Editing a minibinder against a Bacteroidota TNase-like domain-containing protein

Target sequence: MTKKKKEVRALKTFTGKVTAIKDGDTFEVLYDGEPERVRLAEIDCPESAQPYGKKAKQFASDLCFGKTVTVASGSKRDRYGRVVGTVTTEDGVNVNEALVKAGYAWHYKDYSDNAQIGVFEEEARQKGLGLWADSKPTPPWEWRKNKRKKK

Starting binder: GLEDLSDKELDALFVRMYRWMNSDDDDGDGGEGDEDPAEAIRRYRNDPEVNAQYEAFVRIVRSQ

Here is the predicted structure of the unmutated complex.
């Protein structure tokens, strides 16, 4: 059956070094000599050019750039081939959750019904942390949409 | 891990990572050049910040 040739890797969990932080929720992880583009599940960080985008990127970088992380995906990839998953540091820090708790990411409700992430976001809002210090922060999905309309 | 990557293979990984990092999110097909990786790296490394990124990338890939 030739159709099985296109199933490259059914990765549920893998461990590798973070070689790039593109923005707060998008990393490159080098696993077994191959780079994997990893998108953090259930959250959405400000874009790098967006307010708080550099802070979110720096926060993620301080947590995991150049370090070994575990990526748990349940074999989920998006249509661009990115591994969609949860990233955990060797110290046991859940990077997805840490970003939300610090006020550097939104709960991405279109892709997640995870009530715990929602609680972490609400707590960050109540504390005015990170991007929640802004009274009217622009969600990253609206920022991306507005950027297209302005070209 | 520690890989037996040649310098050319490591350069190619860096160029692809670097172009991905700097791609325009609005244009999903940007940046796939047919440029020789060694030629691209010479140009990129003229910027001291990019040179530091290259050195960090090499260190990370070669370390284990």
């Amino acid at each position: 059956m030739t159709k099985k040739k296109k199933e490259v890797r059914a990765l549920k969990t893998f461990t590798g070094k973070v070689t790039a932080i593109k923005d707060g929720d998008t990393f490159e992880v080098l696993y077994d000599g191959e780079p994997e583009r990893v998108r953090l599940a259930e959250i959405d960080c400000p874009e790098s050019a967006q307010p708080y985008g550099k802070k979110a990127k720096q926060f993620a970088s301080d947590l995991c750039f150049g370090k070994t992380v575990t990526v748990a995906s349940g074999s989920k990839r998006d249509r661009y081939g990115r591994v969609v998953g949860t990233v955990t540091t060797e110290d046991g820090v859940n990077v997805n959750e840490a970003l939300v708790k610090a006020g550097y990411a939104w709960h991405y409700k279109d892709y997640s019904d995870n009530a715990q992430i929602g609680v972490f976001e609400e707590e960050a809002r109540q504390k005015g942390l990170g991007l929640w210090a802004d009274s009217k922060p622009t969600p990253p999905w609206e920022w991306r949409k507005n950027k297209r309309k302005k070209k | 891990g520690l890989e037996d990557l040649s310098d050319k293979e490591l350069d190619a990984l860096f160029v692809r990572m670097y172009r991905w990092m700097n791609s325009d999110d609005d244009d999903g097909d940007g940046g796939e050049g047919d440029e020789d990786p060694a030629e691209a790296i010479r140009r990129y490394r003229n910027d001291p910040e990019v040179n530091a990124q290259y050195e960090a990338f090499v260190r990370i890939v070669r370390s284990q």

Nothing here is tested in the lab: every structure and every effect on binding is a model's prediction.

Trial 1. Is M21E predicted to compromise binding relative to the starting design?

Prediction: Yes, severely. The binder's M21, in helix 1, rests against target A20, I21 and K22, and with glutamate there the complex cannot be placed reliably. This largely nonpolar patch probably tolerates a charge poorly.

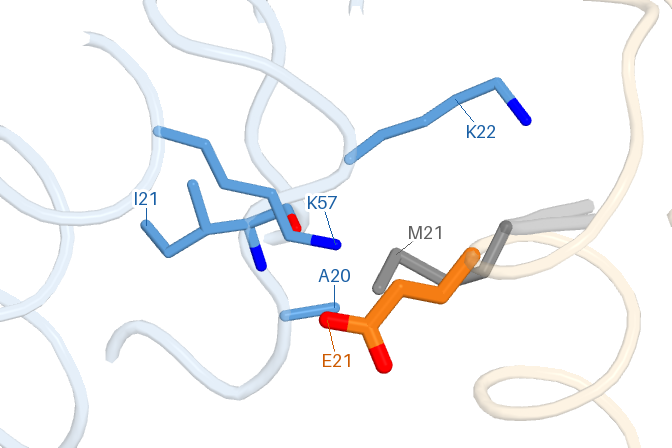
M21E beside target A20, I21 and K22, with the old side chain gray, the new one orange and target residues blue. Dashes in these pictures mark polar contacts in a single prediction; some don't hold up in repeat predictions, and the text doesn't count them.

Trial 2. Should I expect E3D+M17L to boost binding?

Prediction: No, expect a steep decline. Binder M17, in helix 1, lies against target A20 and E28, while loop residue E3 has no lasting contact. The variant finds no dependable position. Branched leucine may fit worse than flexible methionine, though neither edit is tested alone.

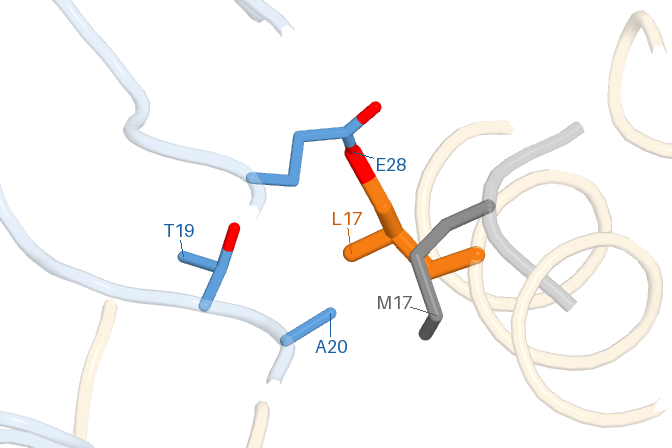
M17L near target T19, A20 and E28.

Trial 3. Where does S23W+I60F stand in predicted binding relative to the best design so far?

Prediction: Far behind. The binder's loop residue S23 hydrogen-bonds to target K22, and its I60, in helix 3, nestles against target K17, F65 and G66. With both replaced, docking becomes uncertain. Either bulky ring could crowd its site.

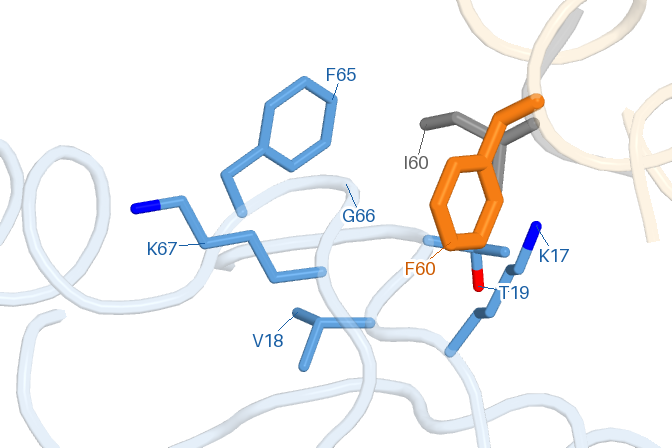
I60F, overlaid on the earlier design's pose, near target K17, F65 and G66.

Trial 4. Is L13Q+W20Y modelled to bind less well than the best design so far?

Prediction: Yes, much less well. In binder helix 1, L13 touches target P35, while W20 spreads across target K22, T26, F27, E28 and R37 and makes a backbone hydrogen bond with K22. No convincing complex remains. A smaller ring and a polar replacement for leucine may both sacrifice nonpolar contact.

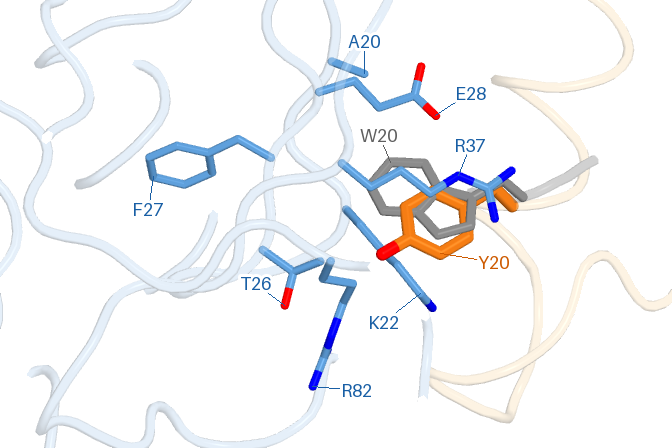
W20Y among target K22, T26, F27, E28 and R37.

Trial 5. Is F57D+Q64R expected to enhance or reduce affinity?

Prediction: Expected to reduce it sharply. Binder F57, in helix 3, covers target T19, and the terminal Q64 only grazes target K17. The variant's placement is unreliable. Trading a ring for a charge is the likelier cause, although arginine could also repel that lysine.

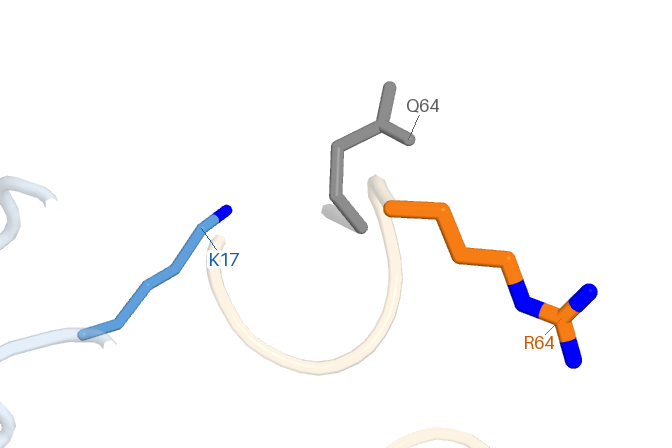
Q64R, overlaid on the earlier design's pose, beside target K17.

Trial 6. Is S63A predicted to compromise binding relative to the best design so far?

Prediction: No, it roughly matches it. Near the binder's end, alanine gives up serine's hydrogen bond to target K17 and merely brushes that residue. Elsewhere, binder R16 gains a salt bridge to target E34 and contact with P35. The serine's bond seems dispensable or compensated for, and the starting design stays the best so far.

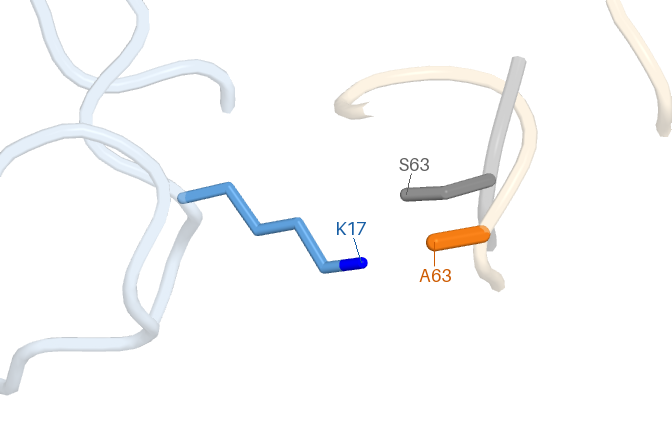
S63A beside target K17.

Trial 7. Should I expect I60Q to boost binding?

Prediction: No, expect a large decline. Binder I60 sits against target K17, F65 and G66, and glutamine there leaves no trustworthy docking. As a lone edit, it suggests that this site favors a compact hydrophobic side chain over a polar amide.

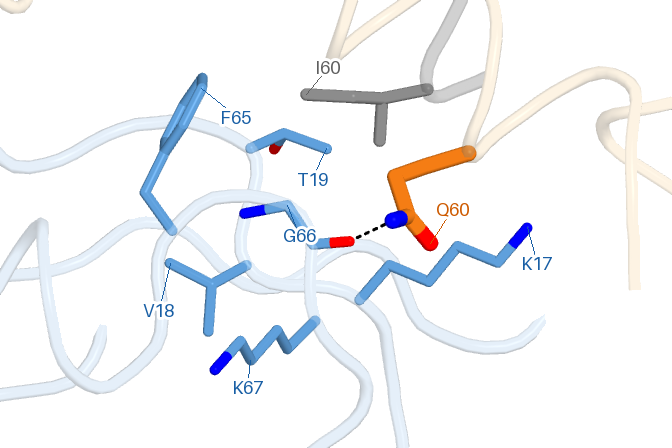
I60Q near target K17, F65 and G66.

Trial 8. Where does E3R+M17Q stand in predicted binding against the best design so far?

Prediction: Behind it. Binder position 3 still makes no lasting contact. Q17 keeps methionine's contact with target A20, leaves E28, and leans on T19, hydrogen-bonding to its side chain and backbone. Binder M21 also stops resting on target K22. The new polar bonds apparently fail to repay the lost packing, though E3R may contribute.

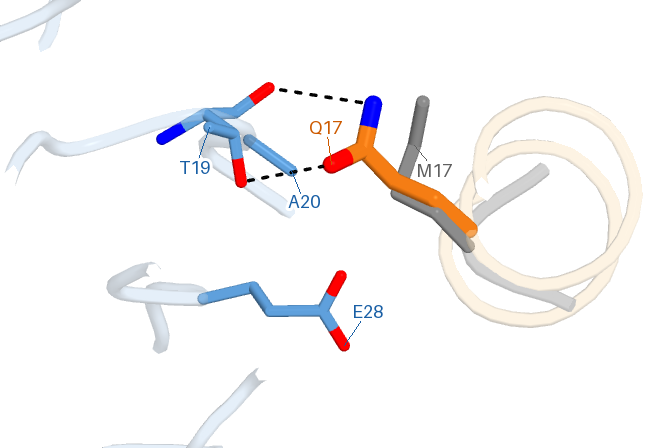
M17Q near target T19, A20 and E28.

Trial 9. Is D27G modelled to bind less well than the best design so far?

Prediction: No, it binds better, and D27G is carried forward. The binder's loop aspartate has no stable partner, and glycine only skims target Y80. Binder R16 gains a salt bridge to target E34 and contact with P35, but S63A produces those too without improving. Glycine may instead let this acidic loop settle more comfortably.

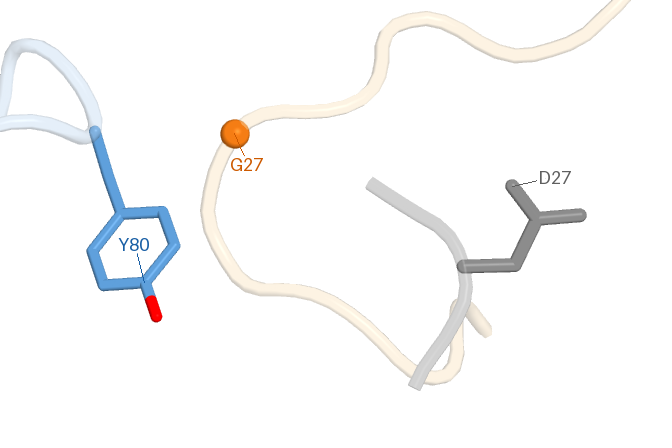
D27G near target Y80, with the old binder overlaid on the new pose.

Trial 10. Is D26N+I60T expected to enhance or reduce affinity?

Prediction: Expected to reduce it. In the best design so far, the binder's loop residue D26 lies against target R82 in a salt bridge; neutral asparagine loses that contact entirely. Binder T60 keeps the backbone hydrogen bond to target K17 and contact with K17 and G66, but loses F65, which binder A56 now touches. Either loss could explain the decline.

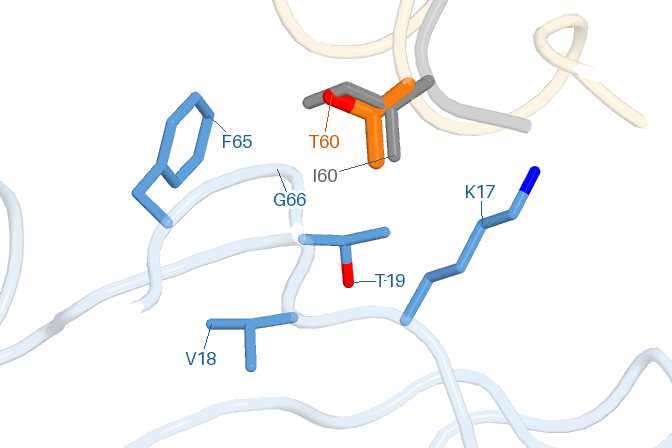
I60T near target K17, F65 and G66.

Trial 11. Is W20Y+D29K predicted to compromise binding relative to the best design so far?

Prediction: Yes, severely. The edits shrink the binder's broad W20 ring and reverse the charge of loop residue D29, which forms a salt bridge with target K6. The complex is left poorly defined. Both W20Y variants fare badly, which points to tryptophan's importance, but each carries a second edit.

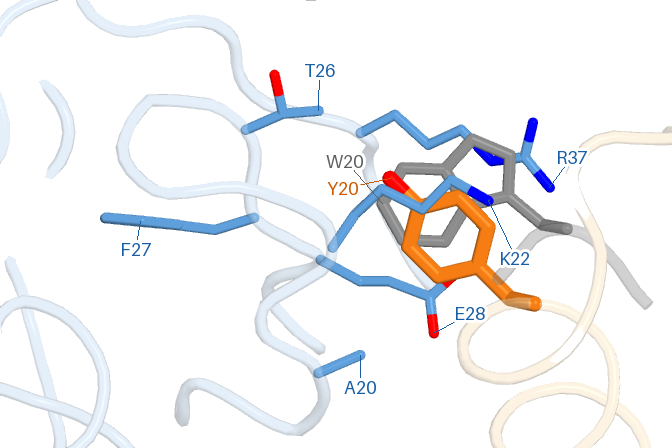
W20Y among target K22, T26, F27, E28 and R37.

Trial 12. Should I expect E32V+I60Y to boost binding?

Prediction: No, expect a steep decline. The binder's loop residue E32 has no regular partner, whereas its I60 fits against target K17, F65 and G66. No reliable arrangement emerges. Like phenylalanine earlier, tyrosine may be too large here, though neither ring is tested alone.

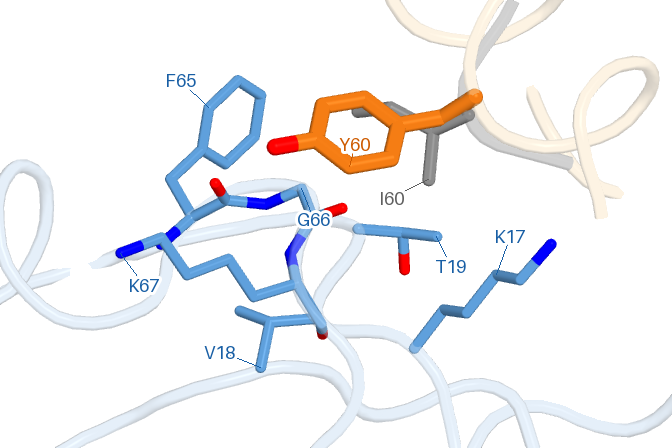
I60Y, overlaid on the earlier design's pose, near target K17, F65 and G66.

Trial 13. Where does D26P+F57Y stand in predicted binding against the best design so far?

Prediction: Ahead of it, and both edits are kept. Binder P26 gives up the salt bridge but rests against target R82 and now Y80. Binder Y57 covers target T19 as phenylalanine does, and binder M21 gains a backbone hydrogen bond with target K22. Proline may stiffen the loop while supplying nonpolar contact, but the credit cannot be divided between the edits.

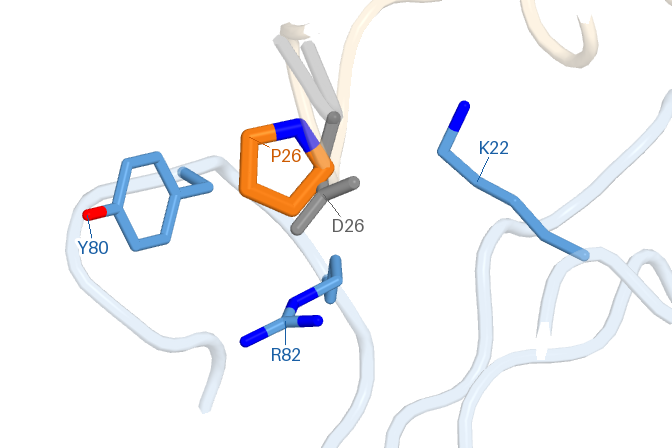
D26P near target K22, Y80 and R82.

Trial 14. Is P37V+A56Q modelled to bind less well than the best design so far?

Prediction: No, it binds better, and both edits are carried forward. In binder helix 3, Q56 reaches target F65, which the short alanine does not steadily touch. Binder position 37, in helix 2, has no lasting target contact either way. The added reach may help, as may a change within the binder's fold.

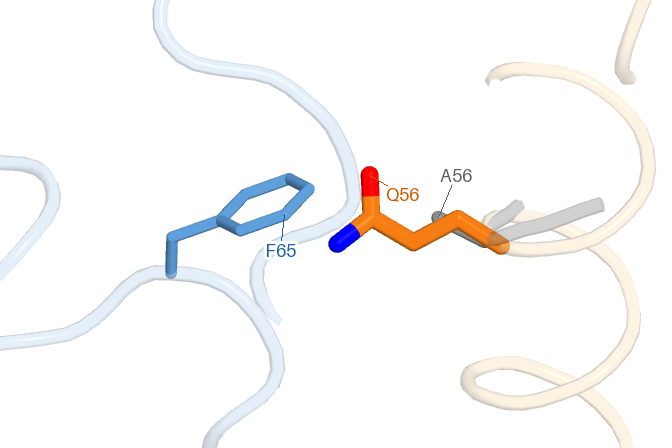
A56Q beside target F65.

Trial 15. Is L13R+A52R expected to enhance or reduce affinity?

Prediction: Expected to reduce it. Binder L13 now lies against target L30 and P35. Arginine trades this for a hydrogen bond to the target's G33 backbone and a salt bridge to E34, while binder R16 loses its own bridge to E34. Binder L2 shifts from target K17 and L30 to G33, and binder Q64 meets target K17. Position 52, in helix 3, stays unengaged. Nonpolar packing seems to be spent on a salt bridge that merely replaces another.

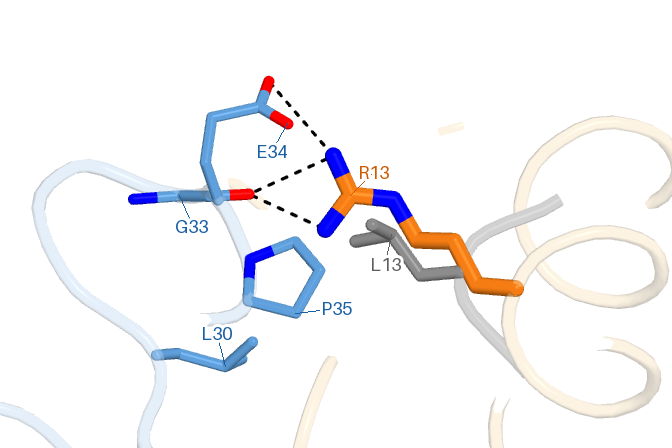
L13R near target L30, G33, E34 and P35.

Trial 16. Is L2Y+M17N predicted to compromise binding relative to the best design so far?

Prediction: Yes, it compromises it. Binder L2 touches target K17 and L30; tyrosine leaves K17, lies along L30, D32 and G33, and hydrogen-bonds to the backbone of L30 and D32. Binder N17 hydrogen-bonds to target E28 and the T19 backbone but loses A20. Binder W20 picks up A20 and binder D29 forms a salt bridge with target R37, while binder M21 loses its backbone bond with target K22. Again, extra polar bonds seem not to offset methionine's fit, though L2Y may share responsibility.

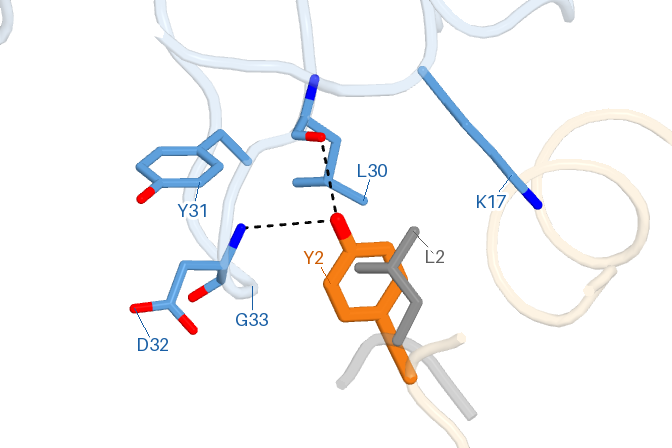
L2Y near target K17, L30, D32 and G33.

The best design overall comes from trial 14 and carries D26P+D27G+P37V+A56Q+F57Y. It is predicted to bind far better than the start, with a confidently modelled interface.

Final binder: GLEDLSDKELDALFVRMYRWMNSDDPGGDGGEGDEDVAEAIRRYRNDPEVNAQYEQYVRIVRSQ

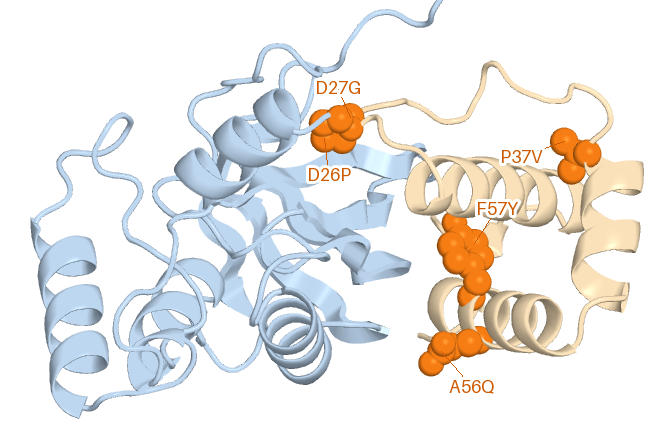
The final complex, with the target pale blue, the binder pale orange and side chains that differ from the start as orange spheres.

What does this target want from a binder?

The predictions favor nonpolar side chains laid across its strands. In binder helix 1, that means leucine at 13 against target L30 and P35, methionine at 17 and 21 around target A20, and tryptophan at 20 spanning target K22 to R37. In helix 3, they favor an aromatic ring at 57 over target T19 and isoleucine at 60 against target K17, F65 and G66. The evidence is most direct for binder M21 and I60, each tested by a lone edit.

Around this core, the favored binder has glycine at 27, proline at 26 against target Y80 and R82, and glutamine at 56 reaching target F65, the latter two supported only in paired edits. The predictions argue against putting charges or polar amides in the core, shrinking W20, or placing a ring at 60. New hydrogen bonds and salt bridges do not appear to make up for lost nonpolar contact.